A nanobody against a PadR family regulator

The surface this nanobody covers on its target, a PadR family transcriptional regulator from Actinomycetes, consists of an N-terminal loop and a helical face mixing hydrophobic and charged side chains.

Target sequence: MDGIFEKPGRPAEAQLSTARMLLAQFITQIDEFEDMNRQQRRTPRGRDLASRIYGLREGRAKWQARVVELEAQIEEAS

Starting nanobody: QVQLQESGGGLVQAGGSLRLSCTTSGFLSSIWALSWFRQAPGEEREFVGAIFTEGGVTFYADSVKGRFTISRDNAKNTFYLQMNSLKTEDTAVYYCAAQVRVSTETRTESTYDYWGQGTQVTVSS

Predicted complex (target, then binder):
Amino acid sequence: MDGIFEKPGRPAEAQLSTARMLLAQFITQIDEFEDMNRQQRRTPRGRDLASRIYGLREGRAKWQARVVELEAQIEEAS
Amino acid sequence: QVQLQESGGGLVQAGGSLRLSCTTSGFLSSIWALSWFRQAPGEEREFVGAIFTEGGVTFYADSVKGRFTISRDNAKNTFYLQMNSLKTEDTAVYYCAAQVRVSTETRTESTYDYWGQGTQVTVSS
């Protein structure tokens, strides 16, 4: 019934809702950093985002690809 | 109530390969992400890589990208760390960990709720 990967019984629509929420969070954090000026980037928050920015951009790309995959999956089933 | 157990550690020559396993049991439906961390003597525990349970999305530390790969076996409730092109600086105790919160933050050890006991990997020159 329950494995640790792609839990059986979660419909593609529920997985899509989760993936879209995460994609939005990655986008929000990236936009926050990219909107910072030089002074803001020297604050503790700015330095934290700077240290994570490559991982955030990677996350956006990967979760965007997952969203596209799920949208196609749902359309094919309809 | 999640249990994690690492295995597969050992001594390996630089340039060699080793595969670690993390077997999971207990309340598995709560797990959002699974990760590997490592700790060398005298160092803080360091993120190695993670896999999200939905979709199998993976992330890696820059120091291991292209050399280490996380994979999974759903039938065995096990995930793996394949370590290739090993270097002496990869010598560490390797831990697997499970996170039960949906989060963009998977690289910070304080966000992980369950931990294995660790397995030693030693890379000799």

All structures here are computer models, and all binding outcomes are predicted from them rather than measured. Residues are numbered sequentially along each chain, not by an antibody scheme. Every change is in the binder, and each mutant is built on and compared with the best design so far.

1. Q: How does isoleucine in place of Val57 look for binding? A: Promising: predicted binding improves. In CDR2, valine rests against the target's Lys62 and Trp63. Isoleucine keeps both and also reaches target Arg66, so its extra carbon probably extends the packing along this helix. This mutant becomes the best design so far.

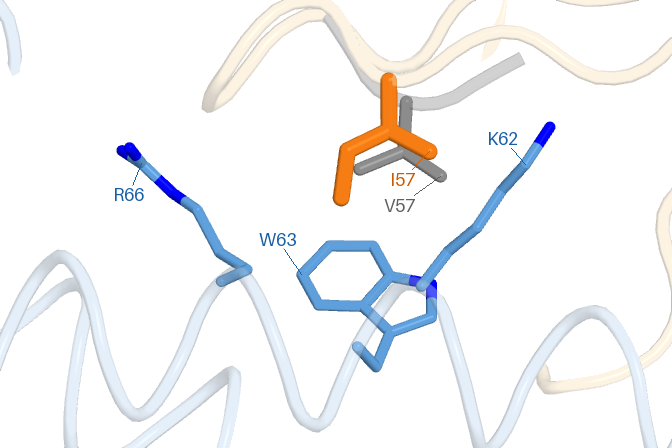
Isoleucine (orange) in place of Val57 (gray), with target Lys62, Trp63 and Arg66 in blue. In every panel, a dashed line is a polar contact in that particular model; some don't hold up in repeat predictions, and the text doesn't count them.

2. Q: What's the verdict on lysine in place of Phe27? A: Unfavorable: much weaker predicted binding. This CDR1 phenylalanine has no consistent target contact, and the mutant cannot be placed reliably, so contacts don't explain the loss. The ring may support the loop's shape.

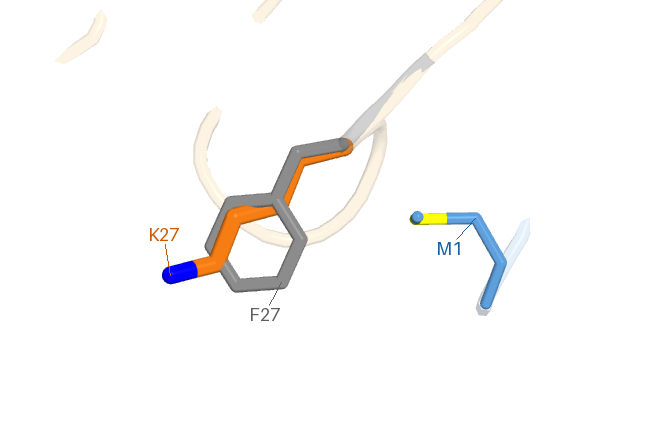
Lysine in place of Phe27, overlaid on the earlier pose near target Met1.

3. Q: Should I prioritize phenylalanine in place of Ser29 with tyrosine in place of Phe59? A: No, predicted binding falls. Ser29 in CDR1 only grazes target Asp2, while Phe59 in CDR2 lies against target Glu58, Gly59 and Lys62. The mutant's binding position is uncertain, and either the bulk at 29 or the hydroxyl at 59 could be responsible.

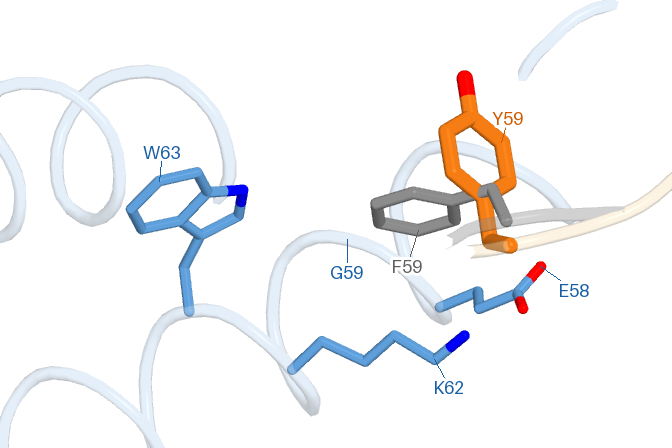
Tyrosine in place of Phe59, overlaid on the earlier pose with target Glu58, Gly59, Lys62 and Trp63.

4. Q: Does leucine in place of Glu54 weaken the interaction? A: Yes, severely, in the prediction. This CDR2 glutamate forms a salt bridge with target Arg10 and touches target Gln15. Leucine has no charge to pair with arginine, a likely reason why no convincing complex emerges.

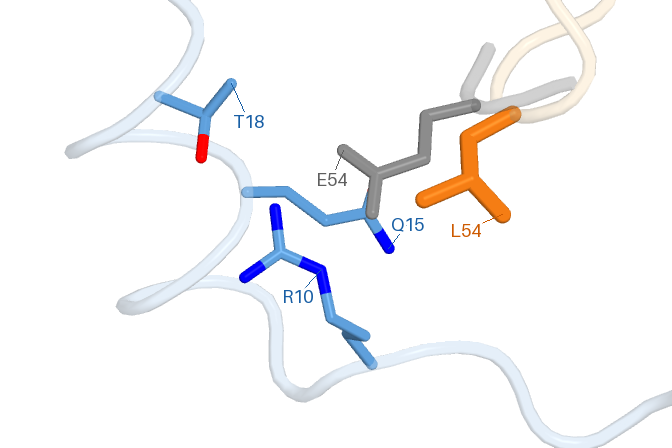
Leucine in place of Glu54, overlaid on the earlier pose with target Arg10, Gln15 and Thr18.

5. Q: How does threonine in place of Leu28 look? A: Unremarkable, with predicted binding about the same. The CDR1 leucine leans on target Ile4, whereas the smaller, more polar threonine just brushes target Lys7. That particular contact with Ile4 seems dispensable. The change is not kept.

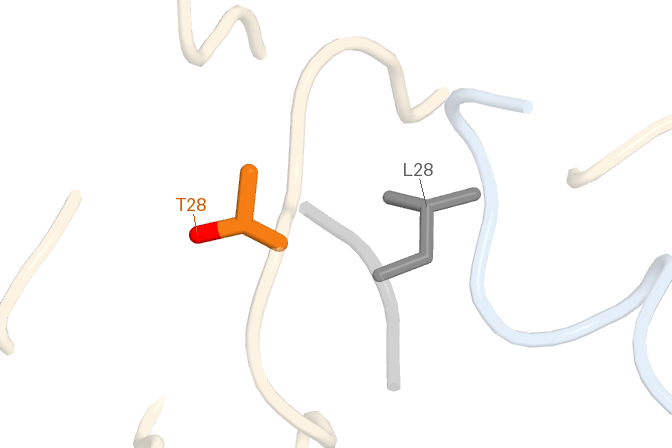
Threonine in place of Leu28, with the earlier binder overlaid on the new pose.

6. Q: What's the verdict on proline in place of Gly55? A: Unfavorable: computed binding is far weaker. This CDR2 glycine hardly meets target Arg66, and the mutant has no dependable placement. Proline's ring restricts the backbone, perhaps forbidding a bend that glycine allows.

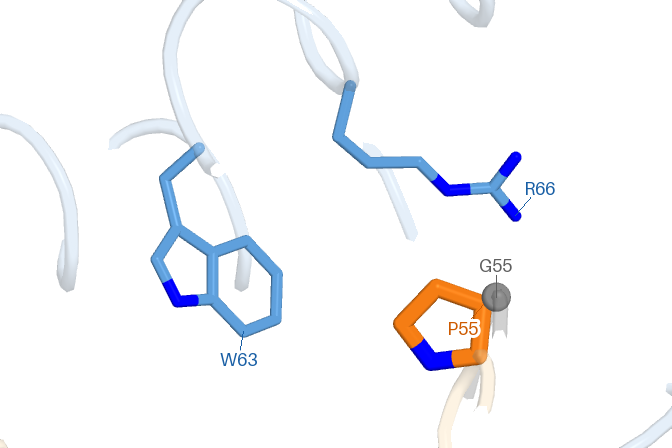
Proline in place of Gly55, beside target Trp63 and Arg66.

7. Q: Should I prioritize leucine in place of Glu54 with tyrosine in place of Phe59? A: No, expected binding falls steeply. The original CDR2 residues pair with target Arg10 and cover the helix around target Gly59, respectively; the mutant's contacts are uncertain. Leucine alone already does great harm, so this says little about tyrosine.

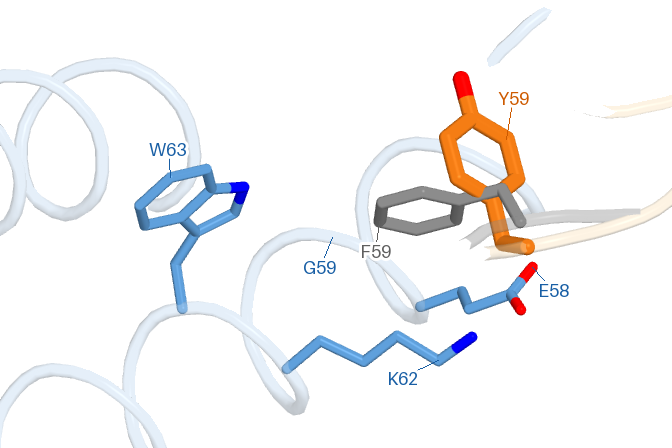
Tyrosine in place of Phe59, superimposed on the earlier pose beside target Glu58, Gly59, Lys62 and Trp63.

8. Q: Does valine in place of Phe27 weaken the interaction? A: Yes, the modelled interaction weakens. Neither residue holds a steady target contact, but the binder's Leu34 and Phe79 lose target Phe5, and its Asn77 loses a hydrogen bond to the backbone of target Ile4. Together with the lysine result, this suggests that Phe27 helps organize the surface receiving the target's loop.

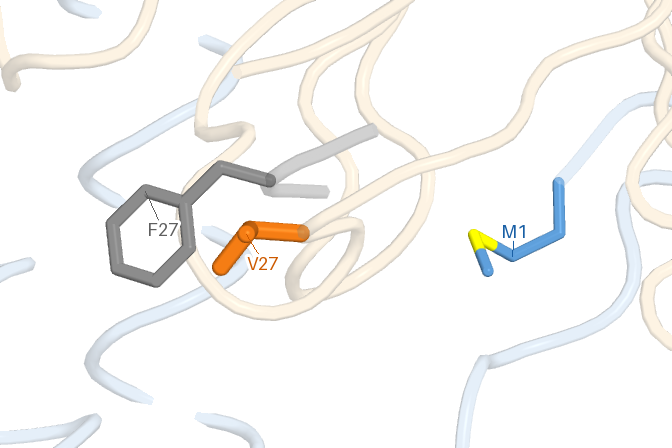
Valine in place of Phe27, near target Met1.

9. Q: How does isoleucine in place of Gly55 look? A: Poor: predicted binding deteriorates sharply. Glycine's faint touch on target Arg66 seems too little to explain this, and the mutant gives no trustworthy complex. Since proline also fares badly, this spot probably needs glycine's small size or backbone freedom.

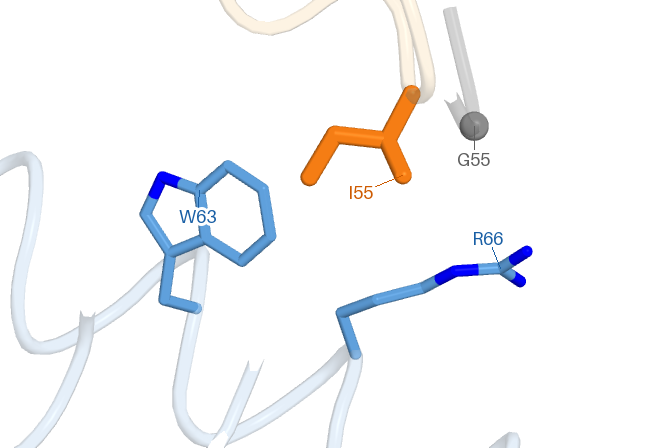
Isoleucine in place of Gly55, beside target Trp63 and Arg66.

10. Q: What's the verdict on serine in place of Leu34? A: Unfavorable: binding is expected to be much weaker. Leu34 in CDR1 nestles against target Ile4 and Phe5. Small, polar serine is presumably a poor partner for these greasy side chains, though the mutant's fit remains unresolved.

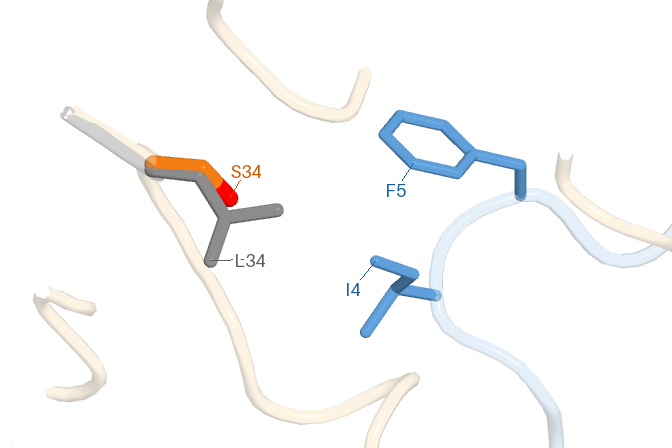
Serine in place of Leu34, overlaid on the earlier pose with target Ile4 and Phe5.

11. Q: Should I prioritize threonine in place of Trp32? A: No, predicted binding drops. The broad CDR1 ring spans target Thr18, Leu22 and Trp63, while threonine makes no lasting contact. The binder's Phe52 now meets target Leu22 and its Glu54 meets target Thr18, apparently without making up the loss. Glu54 also comes near target Glu6, where like charges may repel.

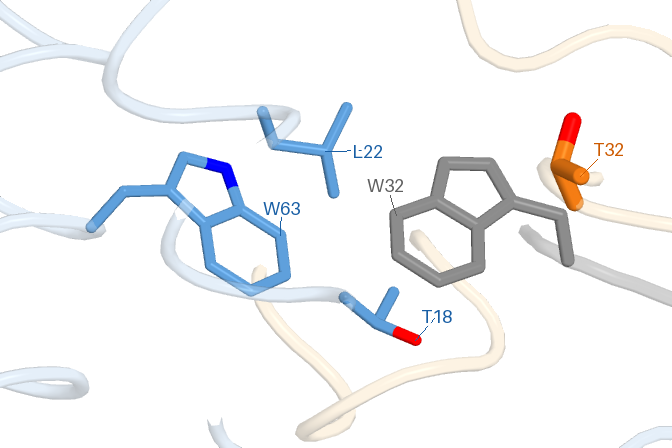
Threonine in place of Trp32, with target Thr18, Leu22 and Trp63.

12. Q: Does valine in place of Thr53 weaken the interaction? A: No, the computed interaction is essentially unaffected. This CDR2 threonine lightly touches target Ile4 and Phe5, and the similarly shaped valine settles against Ile4. The hydroxyl appears to matter little. Threonine stays.

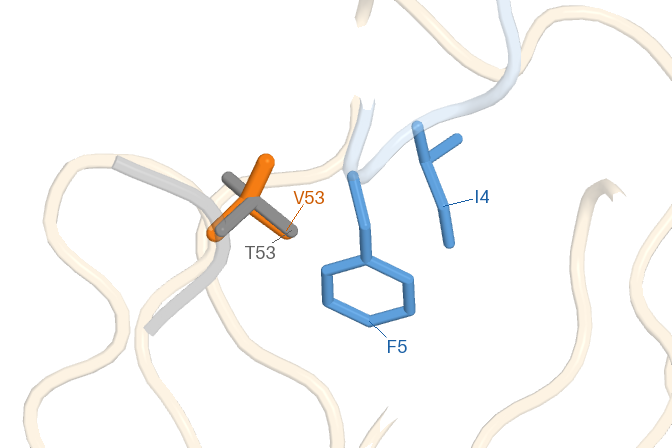
Valine in place of Thr53, with target Ile4 and Phe5.

13. Q: How does serine in place of Gly26 look alongside arginine in place of Glu54? A: Poor: modelled binding is far worse, with no reliable binding position. Gly26 in CDR1 has no regular target partner. Arginine would turn the salt bridge with target Arg10 into a meeting of positive charges, a plausible cause, although the two changes aren't separated.

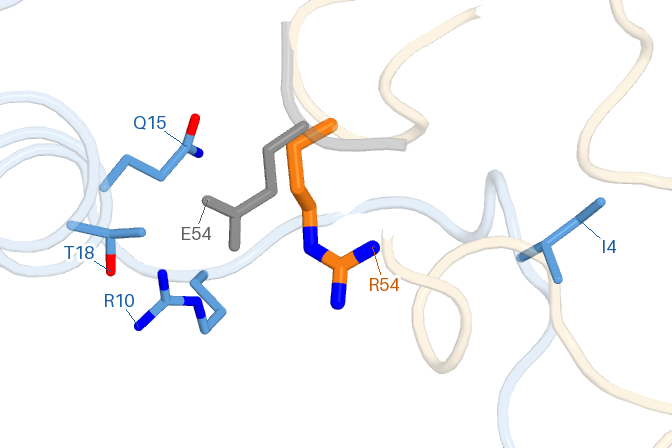
Arginine in place of Glu54, overlaid on the earlier pose with target Ile4, Arg10, Gln15 and Thr18.

14. Q: What's the verdict on isoleucine in place of both Leu28 and Val102? A: Favorable: much stronger predicted binding. In CDR1, position 28 keeps target Ile4 and adds Gly3. In CDR3, position 102 keeps target Leu22 and adds Met21. Meanwhile, the binder's Trp32 trades target Leu22 and Trp63 for Lys7. Broader hydrophobic packing may explain the gain, but neither change can be credited alone. Both join the best design so far.

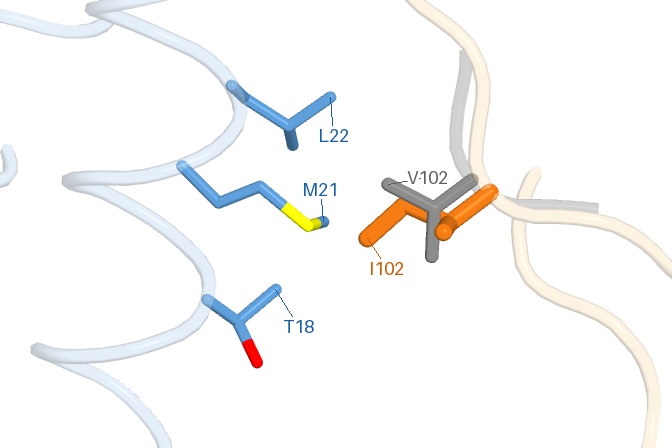
Isoleucine in place of Val102, with target Thr18, Met21 and Leu22.

15. Q: Should I prioritize proline in place of Ile51 with leucine in place of Ile57? A: No, predicted binding plunges. In CDR2, Ile51 touches target Phe5, and Ile57 sits against target Lys62, Trp63 and Arg66. The mutant cannot be positioned with confidence. Proline may distort the backbone, or leucine's different branching may fit poorly.

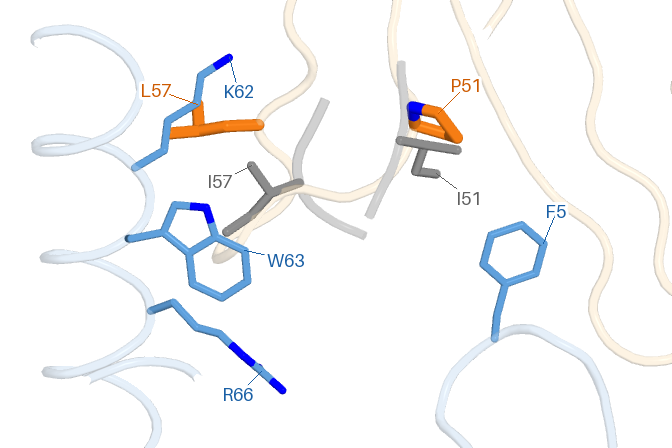
Proline in place of Ile51 and leucine in place of Ile57, overlaid on the earlier pose with target Phe5, Lys62, Trp63 and Arg66.

16. Q: Does serine in place of Phe59 weaken the interaction? A: Yes, greatly, according to the prediction. The ring covers target Glu58, Gly59 and Lys62, probably using the space that glycine leaves on the helix. With serine, the binder sits differently, and position 59 merely skims target Val68 and Ala72. The ring may therefore help fix the binder's orientation.

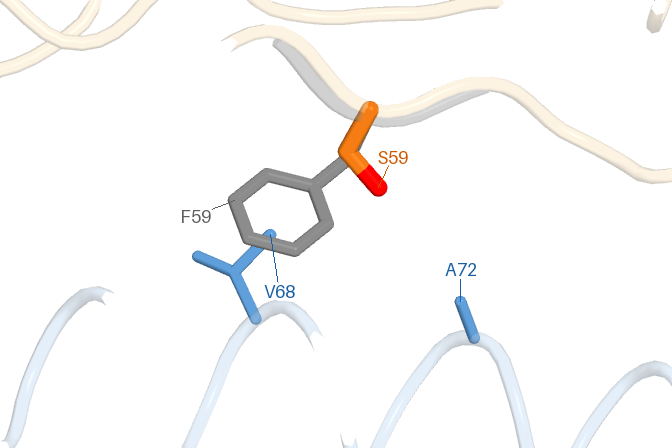
Serine in place of Phe59 near target Val68 and Ala72, with the earlier binder overlaid on the new pose.

The best design overall is mutant 14, with isoleucine in place of Leu28, Val57 and Val102. It is predicted to bind far better than the start, and confidence in its modelled interface is moderate.

Final sequence: QVQLQESGGGLVQAGGSLRLSCTTSGFISSIWALSWFRQAPGEEREFVGAIFTEGGITFYADSVKGRFTISRDNAKNTFYLQMNSLKTEDTAVYYCAAQVRISTETRTESTYDYWGQGTQVTVSS

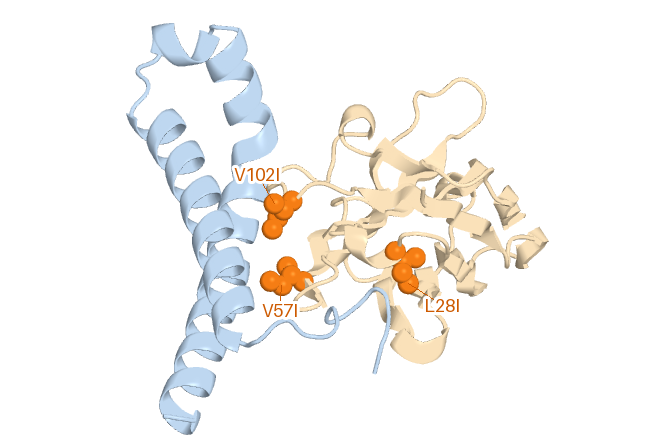
The final complex, with the target pale blue, the binder pale orange and its changed side chains as orange spheres.

What does this target want? Around its Ile4 and Phe5, the predictions favor a largely hydrophobic cradle, including the binder's Ile28, Leu34, Ile51 and framework Phe79. On the helices, they favor large aromatics at binder positions 32 and 59, and isoleucine at 57. Isoleucine at 102, facing target Met21 and Leu22, is supported only in combination with isoleucine at 28.

The predictions also favor a negative charge at binder position 54, opposite target Arg10. Other modelled polar links go untested: the binder's Lys65 and Arg107 pair with target Glu58, its Glu105 pairs with target Arg52, and its Thr104 hydrogen-bonds to target Gln29.

In the binder, the models tolerate threonine at 28 and valine at 53. They argue against small polar residues at 32, 34 or 59, against removing the charge at 54, and against replacing Phe27 or Gly55, which seem to matter despite having little direct contact with the target.